# Fitting a helical minibinder to an N-acetyltransferase domain

This site asks a binder to cover hydrophobic side chains without stranding the charges around them. The target, an N-acetyltransferase domain-containing protein from Actinomycetes, presents phenylalanines on its helices and a largely nonpolar stretch of strands, bordered by arginines and an acidic loop. All structures and binding outcomes here are computed from modelled interfaces rather than measured.

Target sequence: MTSTLSAAAIESERVVVRKARDADRDGLIEVFTDPEVRRYLGGPRPRAQVEGFLDHLGAVEGGYVVADRETDAFFGMLALAPRDPDLPGHVTPEGGELELSYVLRQAAWGRGLAFEATTAVLRAAARELPEQPVLVVTQAANQAARKLAGRLGFEEVDTFEAHDAAQVLAVAPLGSFRE

Starting binder, 63 residues: MTQQEMRAKLKELRELYKEEFGHSPDNPLEFYDFIKEKTKGEPGREEFLTFFWSYIVIDFTFN

This is the structural model for those sequences.
Amino acid sequence: MTSTLSAAAIESERVVVRKARDADRDGLIEVFTDPEVRRYLGGPRPRAQVEGFLDHLGAVEGGYVVADRETDAFFGMLALAPRDPDLPGHVTPEGGELELSYVLRQAAWGRGLAFEATTAVLRAAARELPEQPVLVVTQAANQAARKLAGRLGFEEVDTFEAHDAAQVLAVAPLGSFRE
Amino acid sequence: MTQQEMRAKLKELRELYKEEFGHSPDNPLEFYDFIKEKTKGEPGREEFLTFFWSYIVIDFTFN
């Protein structure tokens, strides 16, 4: 039994959350290489490595692109997938809780698109998947991500050190997104 | 294979890589090639490779 969404696409007012397409390539390169986008995500990846990676890109369980609903223009990436139990930051002894992650290109910032996309995905997941905790893990310094998690209803419950930075763990019940 | 078994296998392969090369994998294509070589002929290989690729893409994207 998979613990990820089965839907190929999820639509909201302004965005579609869908699987990656070849036309997304330039936007994907930007998301992996822009140092401002990558500031809290381990920094920019080397471009040659990204290009080789994208040449092999296939189906990704729990991973999606966020795009404009009308034009299909690329805005960013979103994942809803089990967190690696070997990492810190869990609320069950077993680990593997669903984790929400997202990153948008700079041109998509400040428009409420991350909130809209994450809300739509969490709502769809709440309808399809069993009740379980959902996690957000972000650097303590990432004030925008912490604010968005709070707006979604996540509660900050722990902190830990990873990647030479303080991290915040926040949690919400998946069922709280059902409507 | 269960997701738990696939994660355990991935952990073993990361350790094997570190043992052979002296550092943890940091290039997803290089590590994918390593895994393809180490899993040749194993039952469930295709299912594991699909799981691995999805895991690596998410990890590479978000850390």
């Amino acid at each position: 039994m998979t613990s990820t969404l089965s839907a190929a696409a999820i639509e909201s007012e302004r965005v579609v959350v869908r699987k990656a397409r070849d036309a997304d390539r330039d936007g994907l390169i930007e998301v992996f290489t822009d140092p401002e986008v990558r500031r809290y995500l381990g920094g920019p990846r080397p471009r040659a490595q990204v290009e080789g990676f994208l040449d092999h890109l296939g189906a990704v369980e729990g991973g999606y692109v966020v795009a404009d609903r009308e034009t299909d223009a690329f805005f960013g990436m979103l994942a809803l997938a089990p967190r690696d139990p070997d990492l810190p930051g869990h609320v069950t002894p077993e680990g593997g809780e669903l984790e929400l992650s997202y990153v948008l290109r700079q041109a998509a910032w400040g428009r409420g698109l991350a909130f809209e996309a994450t809300t739509a995905v969490l709502r769809a997941a709440a309808r399809e998947l069993p009740e379980q905790p959902v996690l957000v893990v972000t650097q303590a310094a990432n004030q925008a991500a912490r604010k968005l998690a709070g707006r979604l209803g996540f509660e900050e419950v722990d902190t830990f050190e990873a990647h030479d930075a303080a991290q915040v763990l926040a949690v919400a019940p998946l069922g709280s997104f059902r409507e | 294979m269960t997701q738990q078994e696939m994660r355990a296998k991935l952990k073993e392969l990361r350790e094997l890589y570190k043992e052979e090369f002296g550092h943890s994998p940091d290039n997803p294509l290089e590590f994918y090639d390593f895994i393809k070589e180490k899993t040749k002929g194993e039952p469930g290989r295709e299912e594991f490779l699909t799981f691995f690729w999805s895991y690596i893409v998410i990890d590479f994207t978000f850390n």

The binder's third helix supplies most of the interface. Its W53 and V57 lie against target F53, while its F60, T61 and F62 run past target F32 onto the strands. Helix 2 also leans on target F53, and helix 1 meets the loop carrying target D84 and D86. Each variant is made from the baseline, the best design so far, and compared with it.

## The C-terminal end of helix 3

N63T leaves predicted binding unchanged. The binder's terminal asparagine only grazes target L41, G42, R45 and H163, and threonine settles against H163, so there seems to be little to lose here. The starting design remains the baseline.

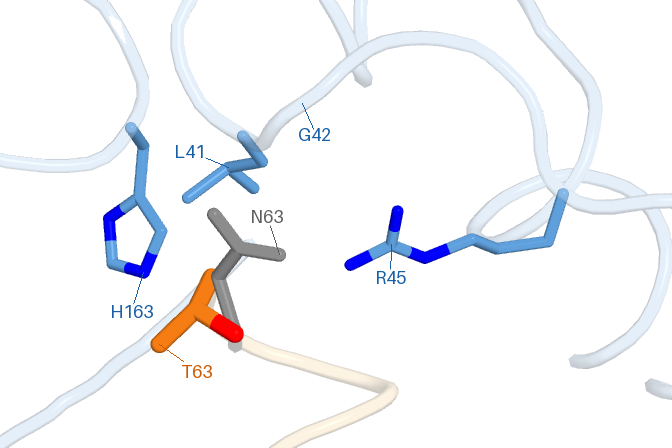
N63T beside target L41, G42, R45 and H163, with the old side chain gray, the new one orange and target residues blue. In every panel, a dashed line is a polar contact in that particular model; the description keeps to bonds found in a majority of the models.

L29F with F62Y is predicted to impair binding. On helix 2, F29 trades target G52 and H56 for Q49. Y62 hydrogen-bonds to the backbone of target L78 but gives up M77, and binder P28 and I58 also lose packing. Either larger side chain could be disturbing the fit.

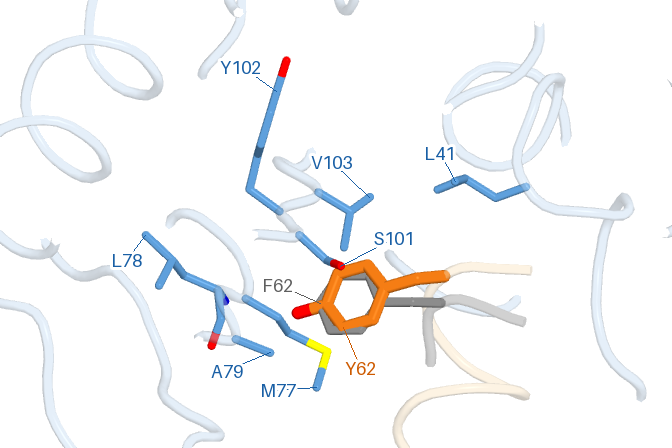
F62Y among target M77, L78, A79, S101, Y102 and V103.

T61E reduces predicted binding. Threonine rests on target F32 and M77, with a backbone hydrogen bond to target R38, whereas the glutamate cannot be placed reliably. A carboxylate is probably costly in such nonpolar surroundings.

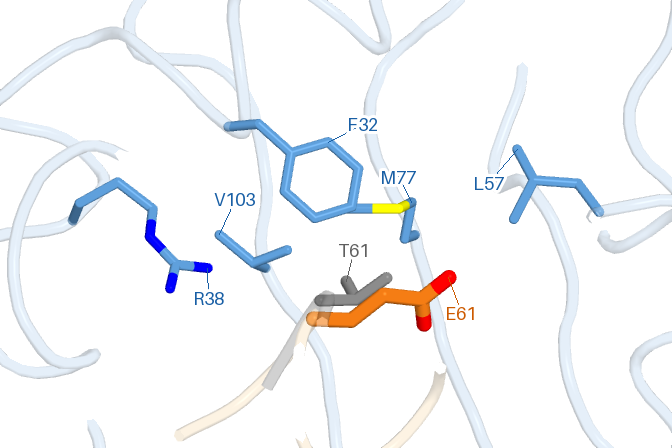
T61E near target F32, R38 and M77.

V57I with F60Y gives a large predicted gain. I57 keeps valine's contacts with target F53, L57 and V60 and adds H56. Y60 stays against target F32, R45 and F53, retains the backbone hydrogen bonds to R38 and R45, and now hydrogen-bonds to Q49. Elsewhere, binder R7 gains a salt bridge to target D84. Tyrosine plausibly suits an aromatic patch with a polar rim, though the isoleucine may contribute too. Both mutations enter the baseline.

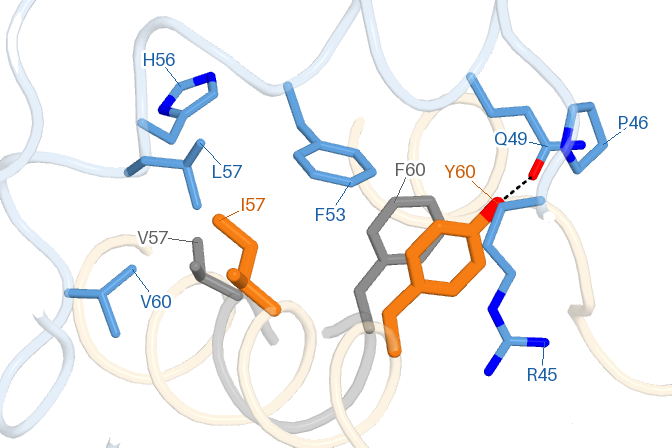
F60Y and V57I against target R45, Q49, F53, H56, L57 and V60.

F62I is predicted to be severely damaging. The phenyl ring lies across target A79, S101, Y102 and V103, while isoleucine merely brushes L41, E99 and S101. Hydrophobicity alone is apparently insufficient: a shorter, branched side chain lacks the reach and flat face to cover these strands.

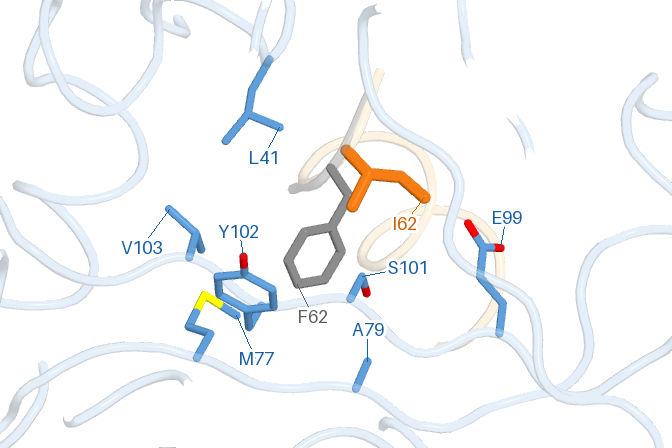
F62I beside target L41, A79, E99, S101, Y102 and V103.

Combining N27H and N63H brings a large predicted loss. Locally both look productive. H27 adds a hydrogen bond to target Q49, and H63 hydrogen-bonds to target E99 instead of H163 while reaching V137. Farther away, binder R14 gains salt bridges, but R7 loses its own and P28 and S54 lose packing. These mixed changes do not clearly explain so large a penalty.

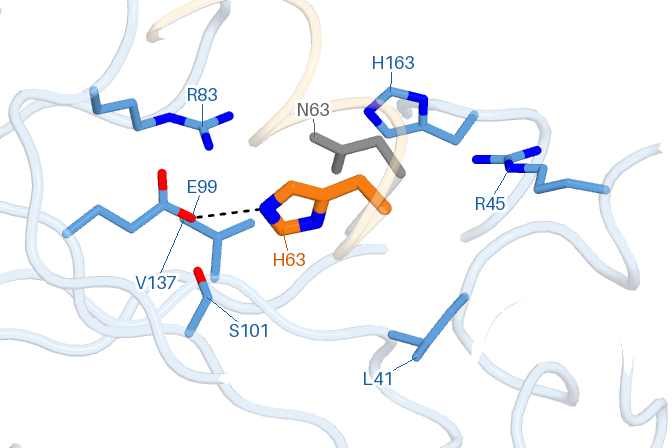
N63H near target E99, V137 and H163.

## Helix 1 and the acidic loop

R7F is predicted to improve binding and is carried forward. Arginine forms a salt bridge with target D84 and touches P85, whereas phenylalanine spreads over P82, D84 and P85. Binder R14 now pairs with target D84, and binder Q3 reaches target P82 and the backbone of G96, although binder L29 and I57 shed some packing. Prolines make good partners for an aromatic ring, so the likely benefit is covering them while another arginine attends to the charge.

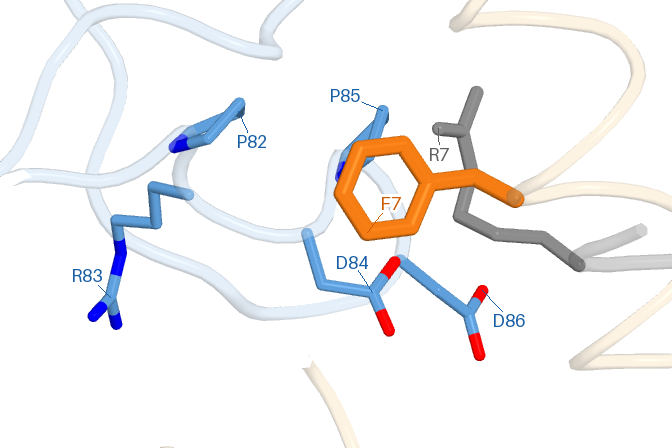
R7F against target P82, D84 and P85.

## Along helix 3 and the neighbouring helix 2

T61L together with N63F reduces predicted binding. Leucine keeps threonine's contacts and adds target V31 and V103, while F63 leans on target H163. Binder W53, however, loses a hydrogen bond to the backbone of target H56. The added bulk may seat the helix less well, though neither mutation can be blamed alone.

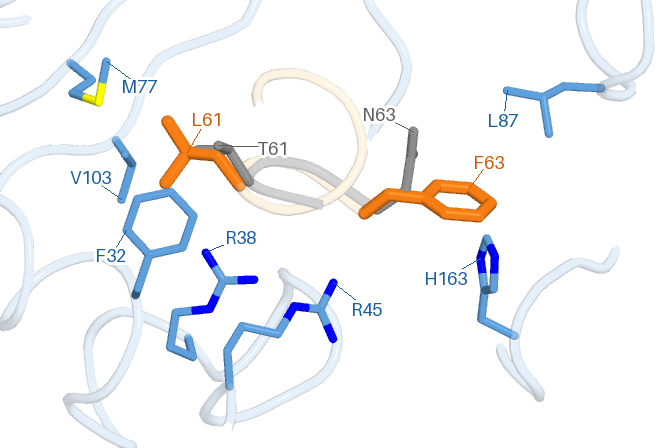
T61L and N63F with target F32, M77, V103 and H163.

L29V with I57L is predicted to be tolerated, and the baseline stands. Position 29 still touches target G52 and F53, and position 57 still touches target F53 and V60. These spots appear to accept aliphatic side chains of more than one shape.

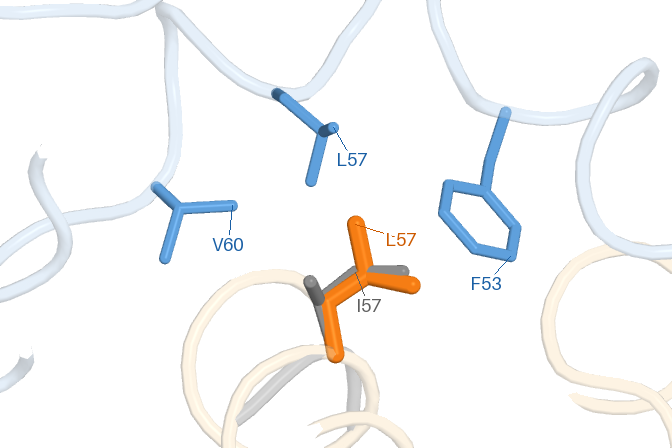
I57L beside target F53, L57 and V60.

N27Q with Y55Q is predicted to be advantageous, and both join the baseline. Q27 lies against target Q49 just as asparagine does. At position 55, a ring resting on target D84 gives way to an amide that hydrogen-bonds to the backbone of target P82. The gain could come from that bond, from letting the aspartate stay better hydrated, or from the longer side chain at 27.

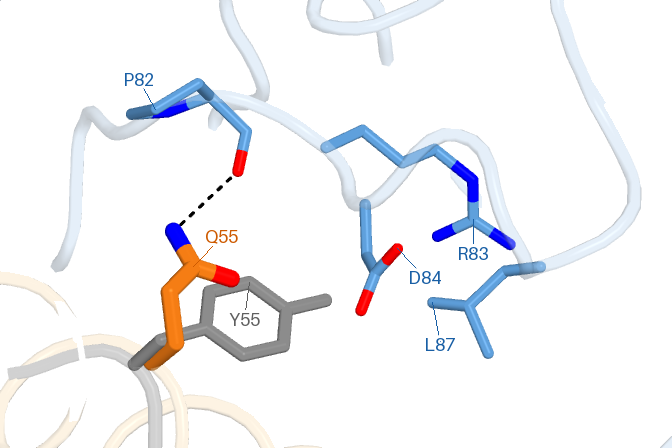
Y55Q near target P82, R83 and D84.

With I57V and T61I, predicted binding is unchanged, so neither is kept. I61 preserves threonine's contacts, suggesting that the hydroxyl is dispensable. V57 adds target L57, and binder W53 shifts from target H56 to L57. That valine can return without evident cost hints that F60Y drives the earlier large gain, although this pair does not isolate it.

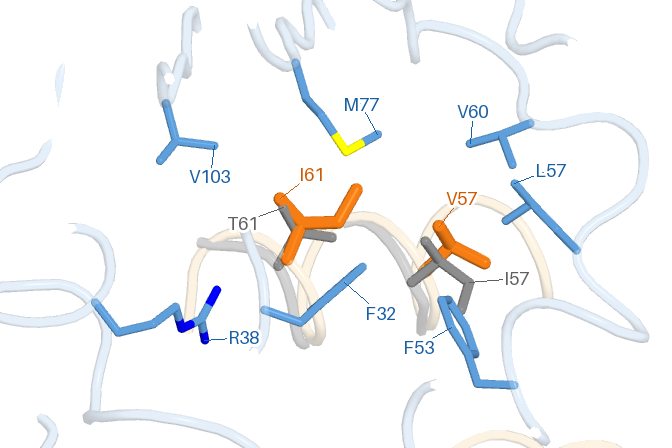
T61I and I57V with target F32, F53, L57, V60 and M77.

## The polar rim and the C-terminal contacts

T50M makes no appreciable difference to predicted binding and is not retained. Both side chains touch target E61, and methionine's extra length finds no new partner.

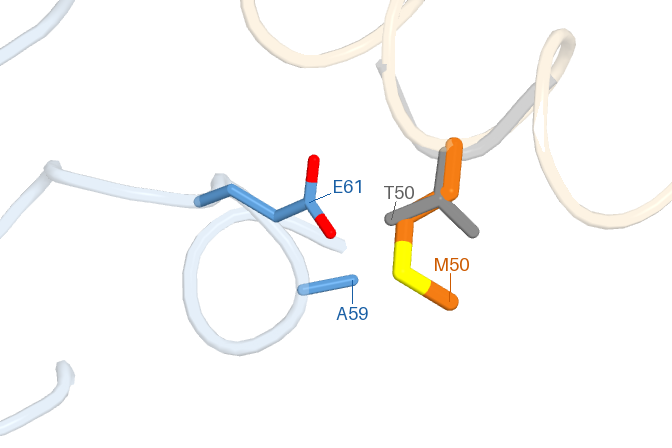
T50M beside target A59 and E61.

R14K plus N63H is predicted to be tolerated, leaving the baseline as it is. Lysine keeps the salt bridge to target D84 but not the one to D86, and H63 touches target H163 as asparagine does. Histidine is therefore acceptable at 63 in this setting, which casts some suspicion on N27H in the earlier pair, though the backgrounds differ.

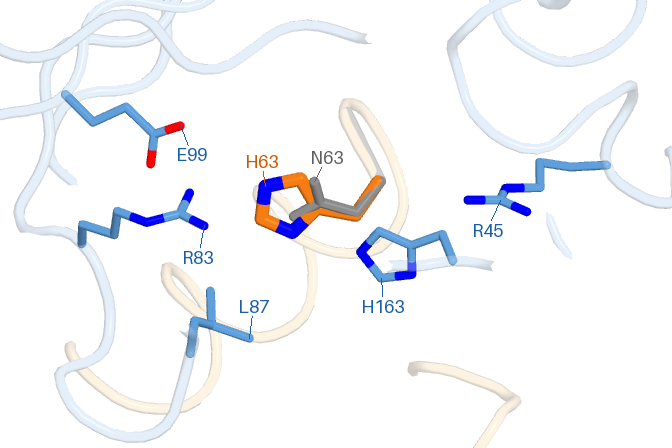
N63H near target R45, E99 and H163.

F62H with N63L sharply reduces predicted binding. L63 stays on target H163. H62 hydrogen-bonds to target E99 but, of the strand surface that phenylalanine covers, retains only S101. The binder also shifts, with its P28 and L29 leaving target F53. Given the F62I result, loss of the phenyl ring is the likelier cause.

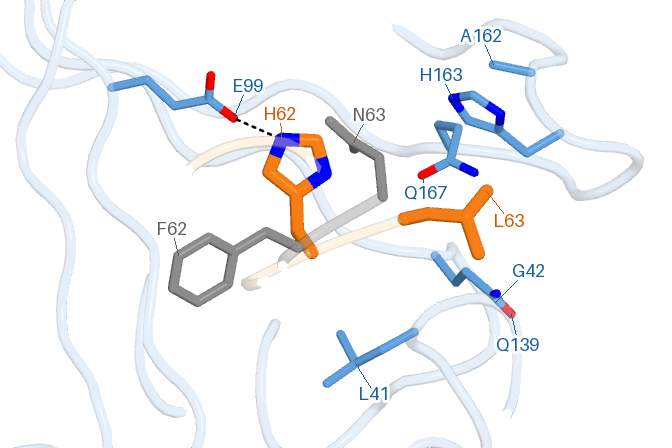
F62H and N63L with target L41, E99 and H163.

D26Y and S54F together produce a predicted loss. D26 only skims target Q49, and tyrosine there finds no lasting partner. F54 adds target A59 to serine's contacts with V60 and E61, but forfeits the hydrogen bond to the E61 backbone. Binder K11 loses its salt bridge to target D86, and binder Q27 and P28 lose packing. A ring may be too bulky where serine allows a close approach.

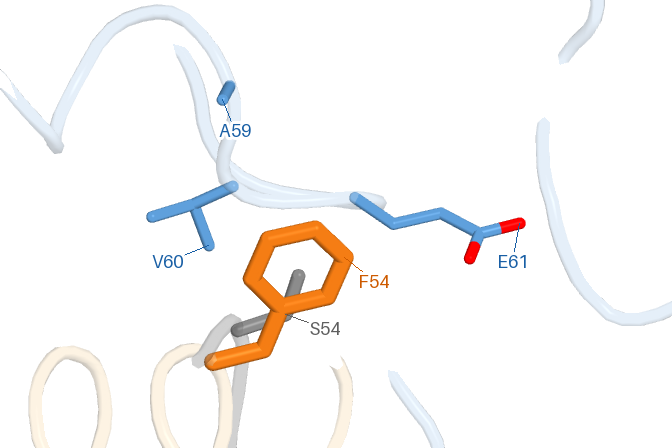
S54F against target A59, V60 and E61.

T50S leaves predicted binding level with the baseline, which keeps threonine. Serine replaces packing against target E61 with a hydrogen bond to it. At the rim, competition from water probably makes such a bond worth little.

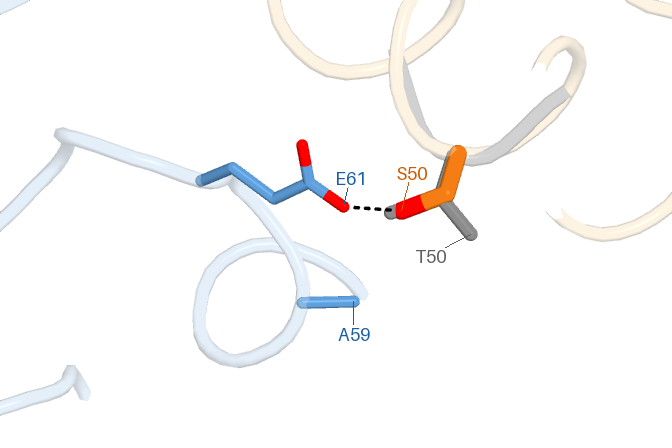
T50S beside target A59 and E61.

T61E, made on the present baseline, is predicted to impair binding. This time glutamate has a defined position, keeping the contacts with target F32, M77 and R38. Binder Q55 loses its hydrogen bond to target P82, and binder F62 slips off target L78. Since isoleucine is accommodated at 61, the cost of dehydrating a charge is a reasonable explanation.

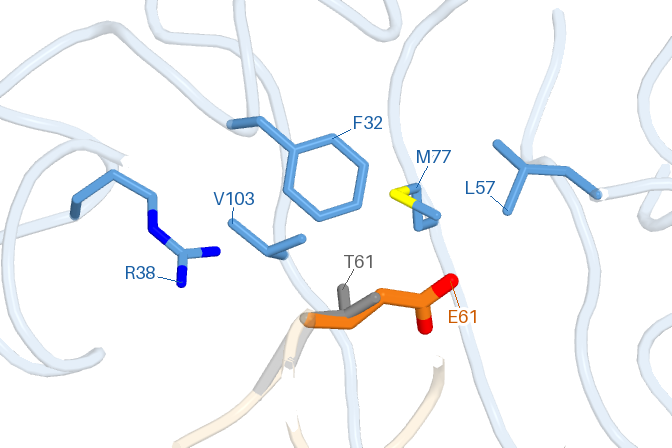
T61E among target F32, R38, M77 and V103.

Q55S is predicted to be neutral, and glutamine stays. Serine loses the hydrogen bond to target P82 and scarcely reaches D84. That bond is thus unlikely to explain the gain from N27Q with Y55Q, which may owe more to removing the tyrosine or lengthening residue 27.

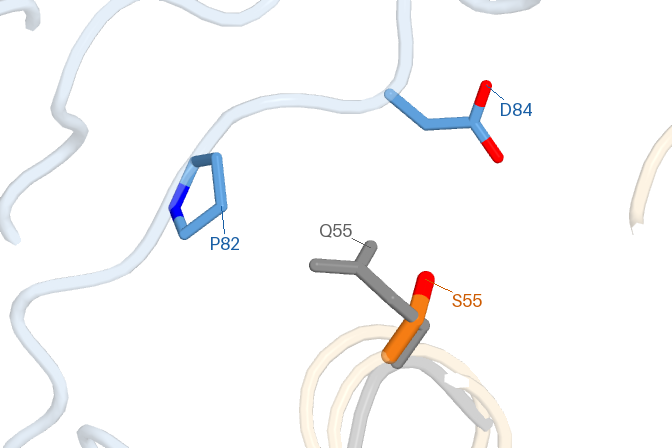
Q55S near target P82 and D84.

## The interface as a whole

The best design carries R7F, N27Q, Y55Q, V57I and F60Y. Its predicted binding is greatly improved over the start, and its interface is modelled with confidence.

Best sequence: MTQQEMFAKLKELRELYKEEFGHSPDQPLEFYDFIKEKTKGEPGREEFLTFFWSQIIIDYTFN

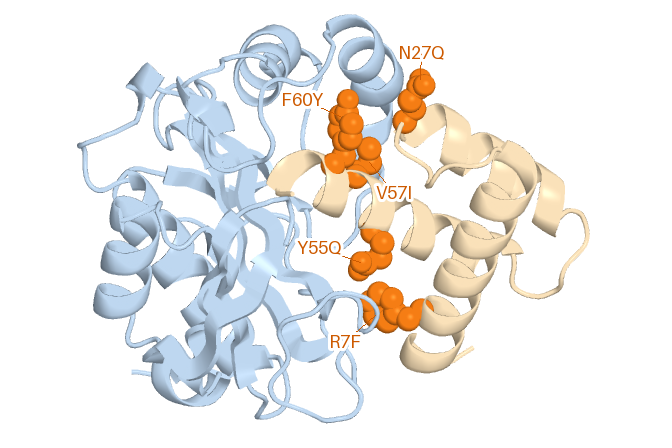
The whole complex, with the target pale blue, the binder pale orange and side chains that differ from the start as orange spheres.

The predictions favor a binder anchored by helix 3. Phenylalanine at 62, spanning the target's strands, is the clearest preference, since every variant replacing it fares worse. Tyrosine at 60, introduced alongside isoleucine at 57, combines aromatic packing with a hydrogen bond to target Q49. Position 61 suits an uncharged, beta-branched residue. Binder W53, I58 and modest aliphatic side chains at 29 and 57 complete the cover around target F53 and V60.

At the acidic loop, the predictions favor phenylalanine at binder position 7 over the target's prolines, with basic residues at 11 and 14 facing its aspartates. Glutamine and serine serve about equally at 55, while 50 and, less certainly, 63 are permissive. The modelled outcomes argue against a negative charge at 61, a branched or polar replacement at 62 and, on weaker evidence from paired mutations, a bulky ring at 54 or histidine at 27.